Client: Which surface does my nanobody cover on its target, the death domain-containing protein CRADD, isoform X2, from Dasyatidae?

Target: MEPKQRRILRRLRLELADQLRVEQLVQYLYQERVVSQNFLEELEAEPVSVRRTLKLLDYLPGRGPRAFAAFIESLRDEFPWLCRRLEEEERAEDEPEPPEDGLLWLTYKTRL

Starting nanobody: EVQLVESGGGLVQAGGSLRLSCVASGITSPLIDMAWYRQPPGNERDWVATITRFGIVYADSVKGRFTVSRDNAKNTLYLQMNSLEPEDTATYYCWDINRNIWGQGTLVTVSS

The predicted pose of the binder on its target:
């Protein structure tokens, strides 16, 4: 996983943890060989949804160069606004100045 | 037991307006992260809009025509739909993202 993609996951960690339910994502990620059977069993042992999401977010960086794109694609059906959010952040990392209103708003929300 | 019940659907002429309500019962904490989805007849379910503590996001097909709001004094999520088109014909569902609970839907029919 590229350094910019790791920064995006770190920056959006609370927003993702607040909204994601990973149960449906992991079936696609398993099909794409991003998550292992052992990891699926680890997730099933964790009853708390926020902790399941955080486990996935901590696992993804070590899963190769396609892990970030596969994660984005896994969101498209049930979490399209998060899919859009991650795509916007990836574009913003390639540009010198992101939208001021969005950045300011994000900064206030992520300082918990 | 927590339940979501949508209402306000019906038959409306193209160019008309409707306001949908999604009332939550049996909750002890406020509505926070909520979404609207719709299922056109014979088609897959489509995302409409999401309201979270991080903001409001709309699908491109409804942006500028639809407005989401919530009233936690009434445990109610709203969808104001203006400038309705025949393509907006669908069963509309609300989703409580954090509780992972769906309403049963309300039918909107837009005639030309």
């Amino acid at each position: 996983m590229e350094p910019k993609q790791r920064r995006i996951l770190r920056r959006l960690r609370l927003e993702l943890a607040d909204q994601l339910r990973v149960e449906q994502l992991v079936q696609y990620l398993y099909q794409e060989r991003v998550v292992s059977q052992n990891f699926l069993e680890e997730l099933e042992a964790e009853p708390v949804s926020v902790r399941r999401t955080l486990k996935l977010l901590d696992y993804l960086p070590g899963r190769g160069p396609r892990a970030f794109a596969a994660f984005i694609e896994s969101l498209r059906d049930e979490f399209p606004w998060l899919c859009r959010r991650l795509e916007e952040e990836e574009r913003a990392e390639d540009e010198p100045e992101p939208p001021e209103d969005g950045l300011l708003w994000l900064t206030y929300k992520t300082r918990l | 037991e927590v339940q979501l019940v949508e209402s306000g659907g019906g038959l409306v002429q193209a160019g008309g307006s409707l306001r949908l309500s999604c009332v939550a019962s049996g909750i002890t904490s406020p509505l926070i992260d909520m979404a609207w989805y719709r299922q056109p007849p014979g088609n897959e379910r489509d995302w409409v809009a999401t309201i979270t503590r991080f903001g409001i996001v709309y699908a491109d097909s409804v942006k500028g025509r639809f407005t989401v709001s919530r009233d936690n004094a009434k445990n109610t999520l709203y969808l104001q739909m203006n400038s309705l088109e025949p393509e907006d014909t669908a069963t509309y569902y609300c989703w409580d993202i954090n509780r992972n609970i769906w309403g049963q839907g309300t039918l909107v029919t837009v005639s030309s």

Consultant: It covers a largely helical patch, with target Glu15, Asp18, Gln19 and Arg21 in one stretch and Glu78, Phe79, Pro80, Trp81 and Arg84 in another. Numbering is sequential along each chain, not an antibody scheme. All structures and binding effects here are model predictions, and experiments might disagree.

Client: The first round changes binder aspartate 33 to asparagine, arginine 53 to asparagine and isoleucine 97 to valine. Asp33 lies near target Asp18, Arg53 salt-bridges to it, and Ile97 contacts target Gln19 and Trp81.

Consultant: The predicted effect is positive, and this becomes the parent sequence. Both asparagines hydrogen-bond to Asp18, while Val97 keeps Trp81 and its backbone bonds to target Arg21. Removing repulsion between aspartates plausibly helps, though the substitutions share the credit.

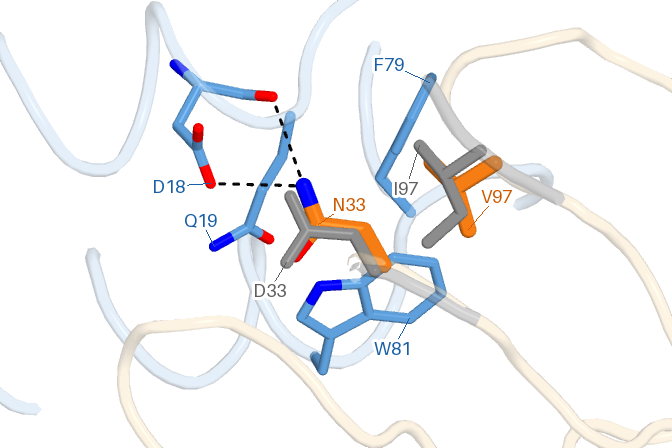
Isoleucine 97 to valine and aspartate 33 to asparagine, old side chains gray and new orange, with target Asp18, Gln19, Phe79 and Trp81 blue. In every panel, a dashed line is a polar contact in that particular model; the text follows the consensus of the predictions, so the two can differ.

Client: What about tyrosine 58 to proline, tryptophan 95 to histidine and valine 97 to tryptophan? Tyr58's backbone bonds to target Arg84; in CDR3, Trp95 lies against target Glu78, Phe79 and Trp81, and Val97 meets Arg21 and Trp81.

Consultant: That gives a large predicted loss. Trp97 touches more of the target, but His95 has no stable contact and Pro58 only grazes Arg84. Relocating the large ring apparently fails to compensate.

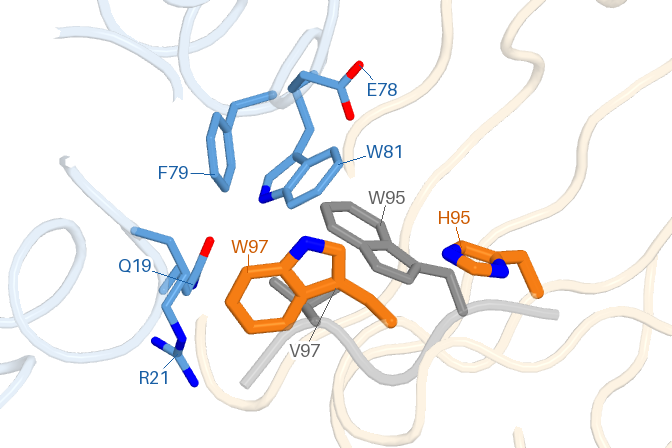
Valine 97 to tryptophan and tryptophan 95 to histidine, near target Glu78, Phe79 and Trp81.

Client: Next come asparagine 33 to aspartate, asparagine 53 to threonine and asparagine 100 to arginine. The first two hydrogen-bond to target Asp18, the third to Arg21.

Consultant: These are computed to be strongly unfavorable, leaving no reliable binding mode. Asp33 may repel Asp18 again, and Arg100 may repel Arg21.

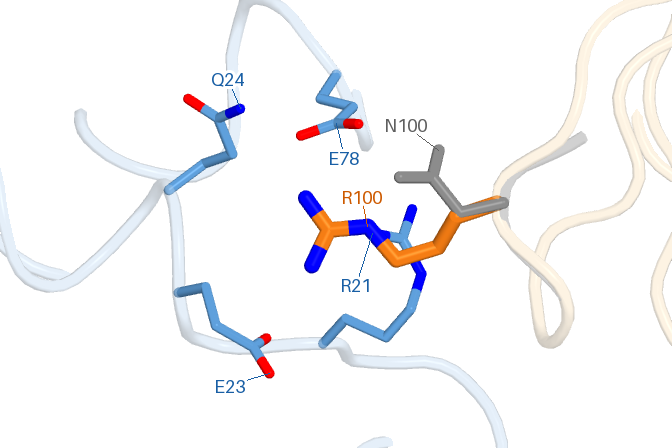
Asparagine 100 to arginine, overlaid on the parent's pose near target Arg21 and Glu78.

Client: And asparagine 33 to threonine, asparagine 98 to tyrosine and asparagine 100 to glutamate? Asn33 and Asn98 bond to target Asp18, Asn100 to Arg21.

Consultant: They are predicted to impair binding greatly. Tyr98 bonds to Asp18 and Arg21, but Thr33 loses Asp18, perhaps lacking the reach. Glu100 hardly meets Arg21 despite their opposite charges.

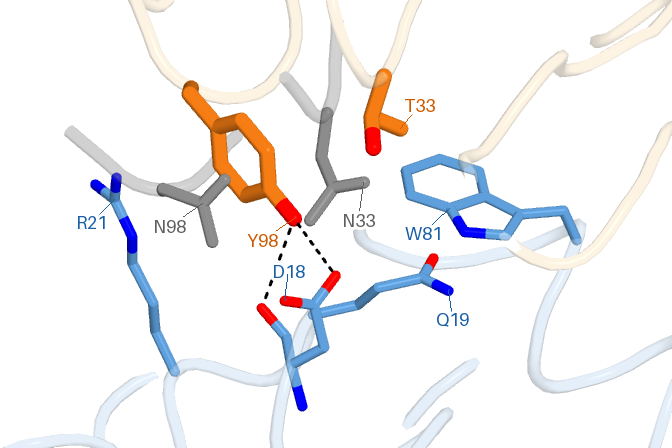
Asparagine 98 to tyrosine and asparagine 33 to threonine, near target Asp18 and Arg21.

Client: In CDR2, consider threonine 52 to phenylalanine, valine 57 to phenylalanine and tyrosine 58 to threonine. The old residues touch target Gln19, Trp81 and Arg84, respectively.

Consultant: The predicted effect is sharply negative, with no dependable placement. A ring at 52 might crowd Gln19, but that is conjecture.

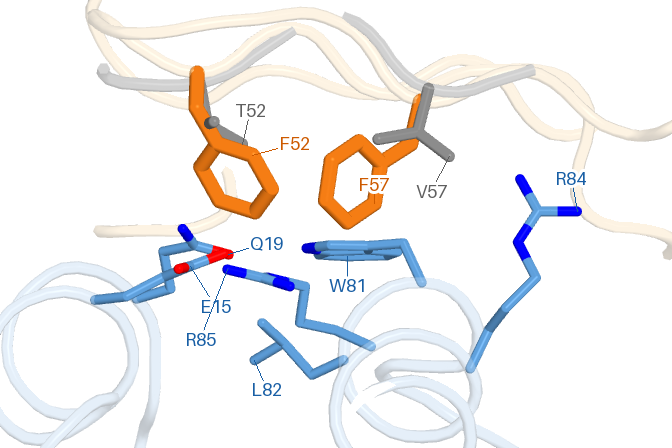
Threonine 52 and valine 57 to phenylalanine, overlaid on the parent's pose near target Gln19 and Trp81.

Client: How about proline 30 to glycine, asparagine 33 to aspartate and valine 57 to tyrosine? Pro30 has no lasting contact, Asn33 bonds to target Asp18, and Val57 rests on Trp81.

Consultant: A large loss is predicted, and the binder's position becomes uncertain. Asp33 is again suspect, while glycine may loosen CDR1.

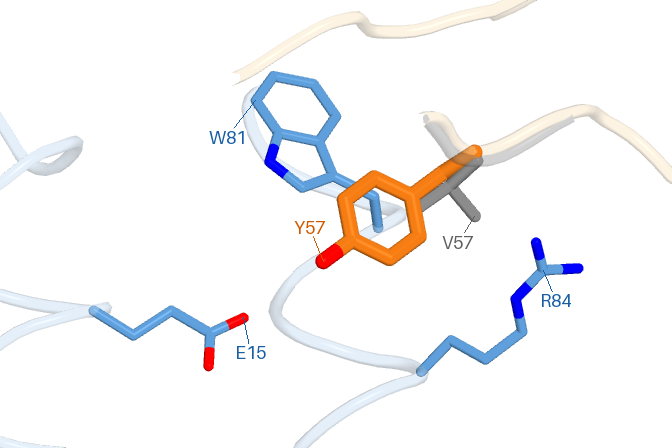
Valine 57 to tyrosine, overlaid on the parent's pose near target Trp81 and Arg84.

Client: Now take threonine 50 to valine, phenylalanine 54 to arginine and valine 57 to tyrosine. Thr50 and Val57 touch target Trp81; Phe54 covers Leu14, Glu15 and Asp18.

Consultant: This is computed to be unfavorable. Val50 and Tyr57 retain Trp81, but Arg54 touches only Glu15, and binder Trp95 loses Trp81. A flat ring seems to cover that helix better than a flexible, charged chain.

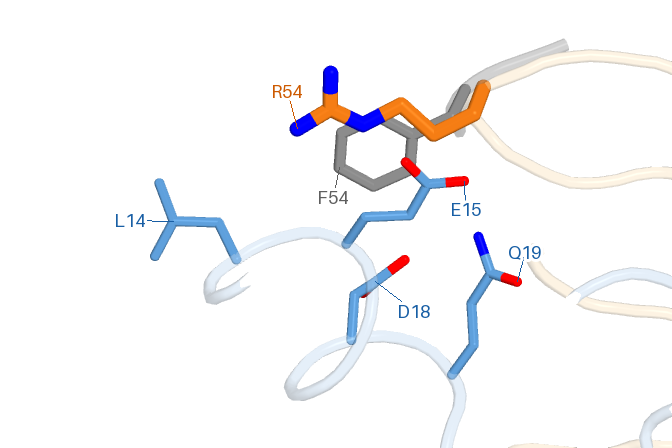
Phenylalanine 54 to arginine, near target Leu14, Glu15 and Asp18.

Client: What of threonine 50 to isoleucine, phenylalanine 54 to leucine and tyrosine 58 to tryptophan? The originals meet target Trp81, the Leu14 helix and Arg84, respectively.

Consultant: The predicted effect is strongly negative. No trustworthy complex emerges, so contacts cannot explain it.

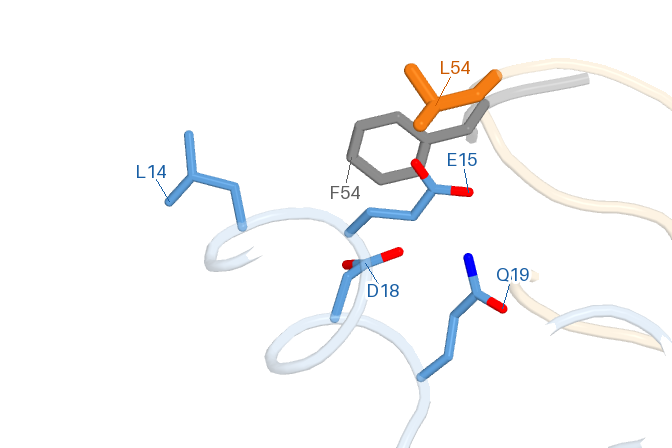
Phenylalanine 54 to leucine, overlaid on the parent's pose near target Leu14, Glu15 and Asp18.

Client: Then serine 29 to aspartate, isoleucine 32 to lysine and valine 57 to histidine? Neither CDR1 residue contacts the target steadily, and Val57 rests on target Trp81.

Consultant: These are predicted to improve binding, and they enter the parent sequence. Lys32 forms a salt bridge with target Asp18, His57 keeps Trp81, and Asp29 makes no stable contact. The new charge pair is a likely contributor, though never tested alone.

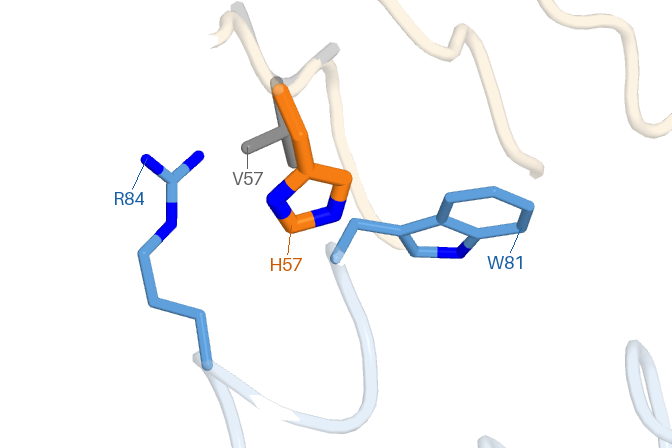
Valine 57 to histidine, near target Trp81 and Arg84.

Client: From there, what about threonine 52 to asparagine, valine 97 to leucine and asparagine 100 to alanine? Thr52 touches target Gln19, Val97 meets Arg21, Phe79 and Trp81, and Asn100 leans on Arg21.

Consultant: The result is a large predicted loss, with no convincing pose. Leucine may fit poorly against the target's rings, but the cause is unresolved.

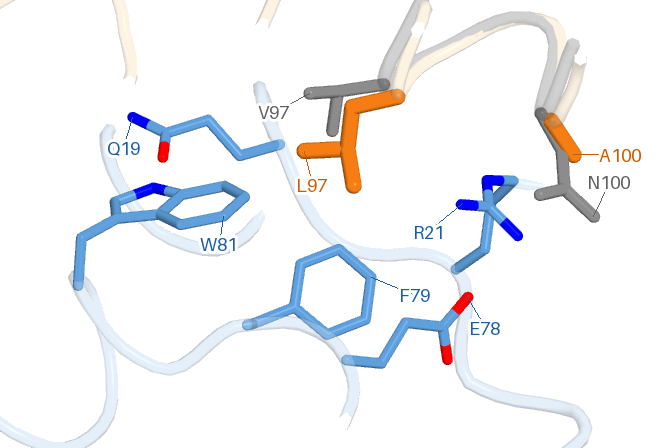
Valine 97 to leucine and asparagine 100 to alanine, overlaid on the parent's pose near target Arg21, Phe79 and Trp81.

Client: And phenylalanine 54 to asparagine, histidine 57 to tryptophan and asparagine 100 to tyrosine? These positions contact the target's Leu14 helix, Trp81 and Arg21, respectively.

Consultant: The predicted effect is negative. Trp57 adds target Arg85, and Tyr100 hydrogen-bonds to target Gln24 and Glu78. However, Asn54 retains only Glu15, and binder Asn53 releases Asp18, which may outweigh the additions.

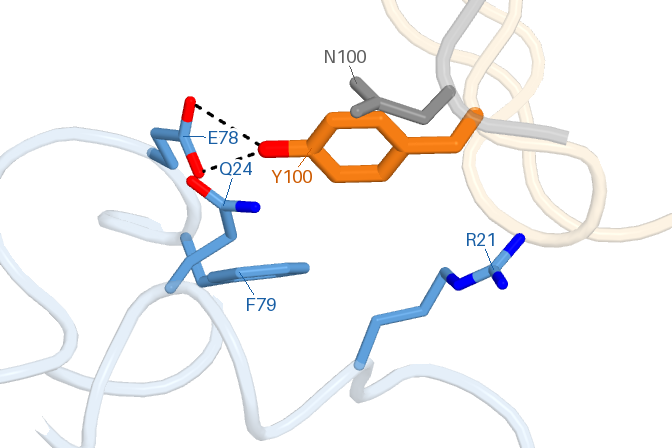
Asparagine 100 to tyrosine, near target Arg21, Gln24 and Glu78.

Client: Consider threonine 50 to isoleucine, phenylalanine 54 to valine and valine 97 to isoleucine. Thr50 touches target Trp81, Phe54 the Leu14 helix, and Val97 Arg21, Phe79 and Trp81.

Consultant: They are computed to be highly unfavorable. Both isoleucines touch Trp81, but Val54 scarcely reaches the helix, and binder Trp95 loses Glu78 and Trp81. Hydrophobicity alone seems insufficient at 54.

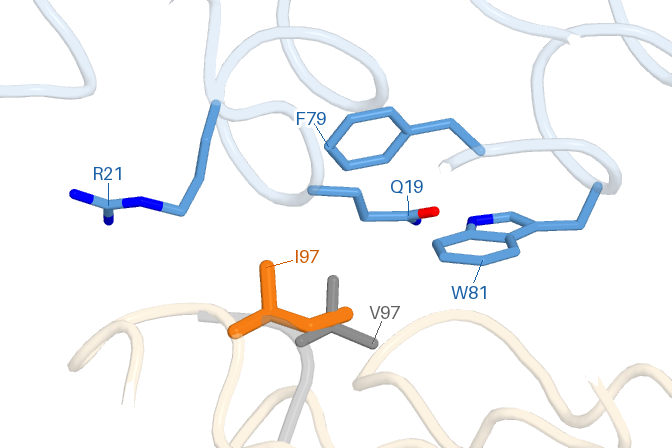
Valine 97 to isoleucine, near target Arg21, Phe79 and Trp81.

Client: How do threonine 52 to glutamine, phenylalanine 54 to lysine and tyrosine 58 to glutamate fare? The originals meet target Gln19, the Leu14 helix and Arg84, respectively.

Consultant: A large loss is predicted. Gln52 hydrogen-bonds to Gln19 and Glu58 preserves the backbone bond, but Lys54 finds no steady partner and binder Asn53 loses Asp18. Positive charge apparently cannot replace the ring, even beside acids.

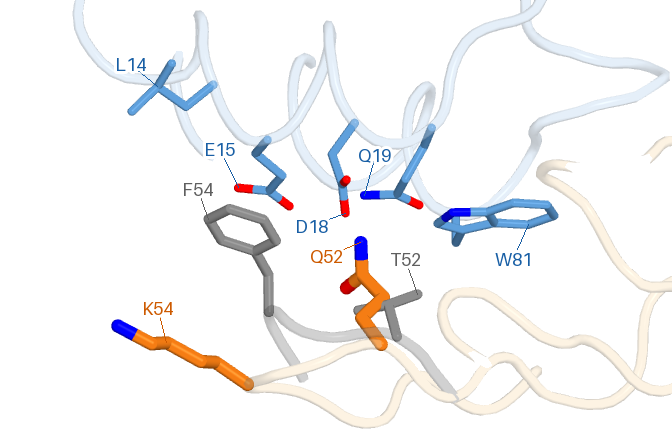
Threonine 52 to glutamine and phenylalanine 54 to lysine, near target Glu15, Asp18 and Gln19.

Client: What about threonine 52 to glutamine, phenylalanine 54 to tyrosine and tryptophan 95 to valine? Thr52 touches target Gln19, Phe54 the Leu14 helix, and Trp95 Glu78 and Trp81.

Consultant: These are predicted to impair binding severely, and no arrangement is credible. Shrinking Trp95 could leave a gap, so tyrosine cannot be judged separately.

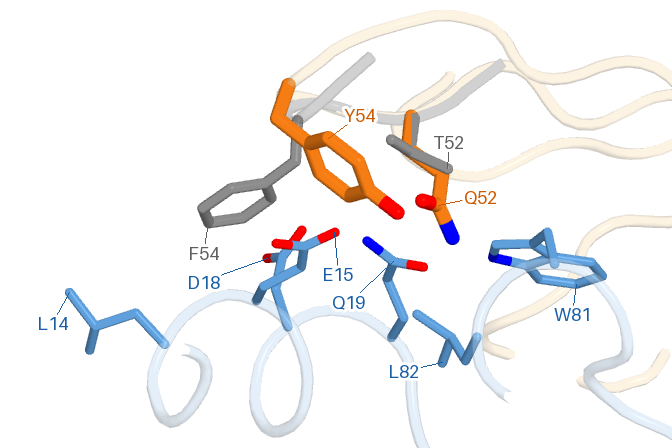
Phenylalanine 54 to tyrosine and threonine 52 to glutamine, overlaid on the parent's pose near target Glu15, Asp18 and Gln19.

Client: Take phenylalanine 54 to isoleucine, alanine 59 to tyrosine and tryptophan 95 to lysine. Phe54 covers the target's Leu14 helix, Ala59 grazes Arg84, and Trp95 meets Glu78 and Trp81.

Consultant: The predicted effect is strongly negative. Lys95 salt-bridges to Glu78 but gives up Trp81, Ile54 keeps only Glu15, and Tyr59 still just brushes Arg84. A charge pair probably cannot repay the lost aromatic packing.

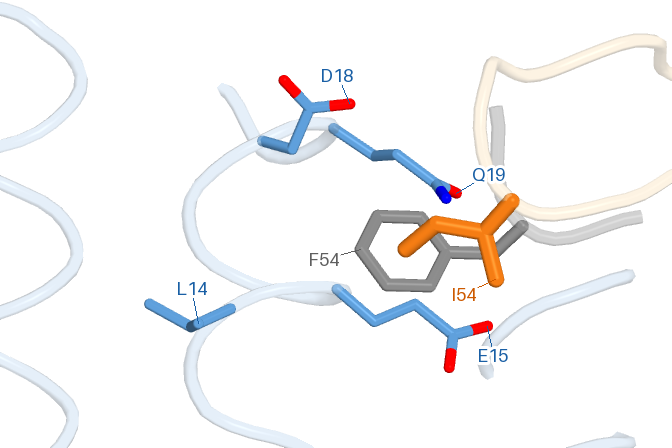
Phenylalanine 54 to isoleucine, near target Leu14, Glu15 and Asp18.

Client: And asparagine 33 to arginine, tryptophan 95 to glutamine and valine 97 to tyrosine? Asn33 bonds to target Asp18, Trp95 meets Glu78 and Trp81, and Val97 meets Arg21, Phe79 and Trp81.

Consultant: That is computed to be very unfavorable. Arg33 salt-bridges to Asp18, but binder Lys32 and Asn98 let go of it, suggesting competition. Gln95 loses stable contact, and Tyr97 keeps the rings without the Arg21 bond.

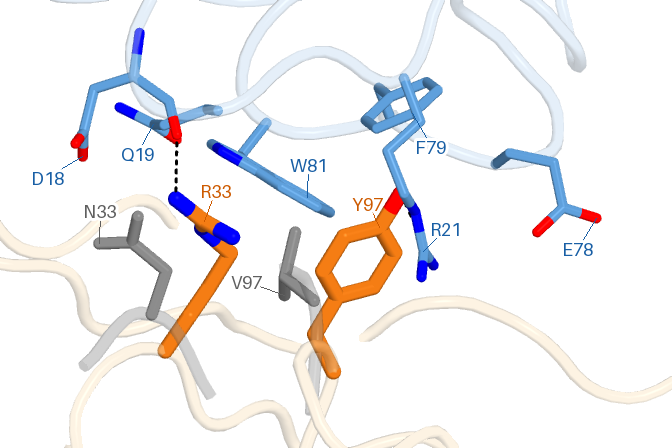
Valine 97 to tyrosine and asparagine 33 to arginine, near target Asp18, Phe79 and Trp81.

Client: What about tyrosine 58 to glutamate, valine 97 to glutamate and asparagine 100 to glycine? Tyr58 bonds to target Arg84, Val97 meets Arg21, Phe79 and Trp81, and Asn100 touches Arg21.

Consultant: They bring a large predicted loss. Glu58 keeps its backbone bond, but Glu97 retains only Phe79, Gly100 hardly reaches Arg21, and binder Asn53 and Asn98 lose Asp18. A carboxylate probably suits this aromatic spot poorly.

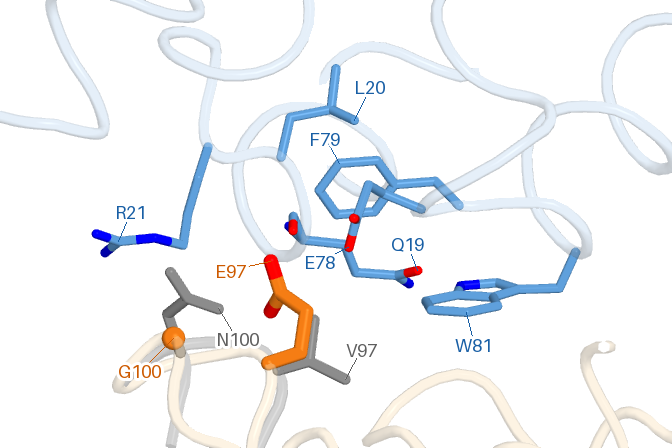
Valine 97 to glutamate and asparagine 100 to glycine, near target Arg21, Phe79 and Trp81.

Client: Which design comes out best, and what does this target want?

Consultant: The round nine design, carrying Asp29, Lys32, Asn33, Asn53, His57 and Val97, shows a large predicted gain over the start and a confidently modelled interface.

Final nanobody: EVQLVESGGGLVQAGGSLRLSCVASGITDPLKNMAWYRQPPGNERDWVATITNFGIHYADSVKGRFTVSRDNAKNTLYLQMNSLEPEDTATYYCWDVNRNIWGQGTLVTVSS

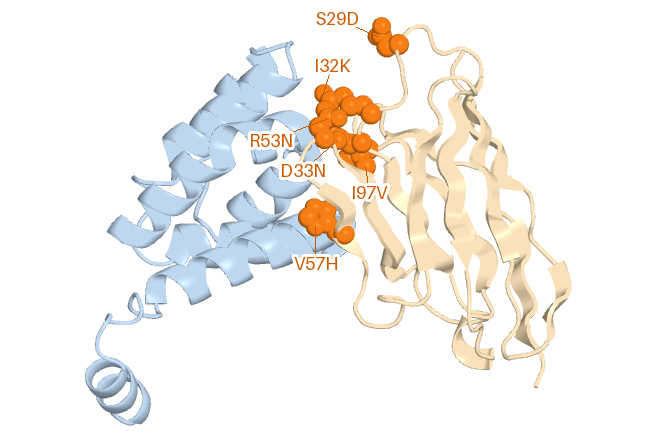
The final complex, target pale blue and binder pale orange, with side chains differing from the start as orange spheres.

Consultant: The predictions favor surrounding target Asp18 with neutral hydrogen bonders at binder 33, 53 and 98, plus lysine at 32. They favor Phe54 over the Leu14 helix, with compact Thr52 against Gln19. Target Trp81 is best covered by binder Trp47, Thr50, His57, Trp95 and a small nonpolar Val97. Binder Tyr37 bonds to Glu78, Asn100 rests on Arg21, and Asp60 and the backbone of 58 hold Arg84.

They disfavor acid at 33 or 97 and trading away the rings at 54 and 95, even for new polar contacts. Since substitutions always come in groups, each single-position preference remains an inference.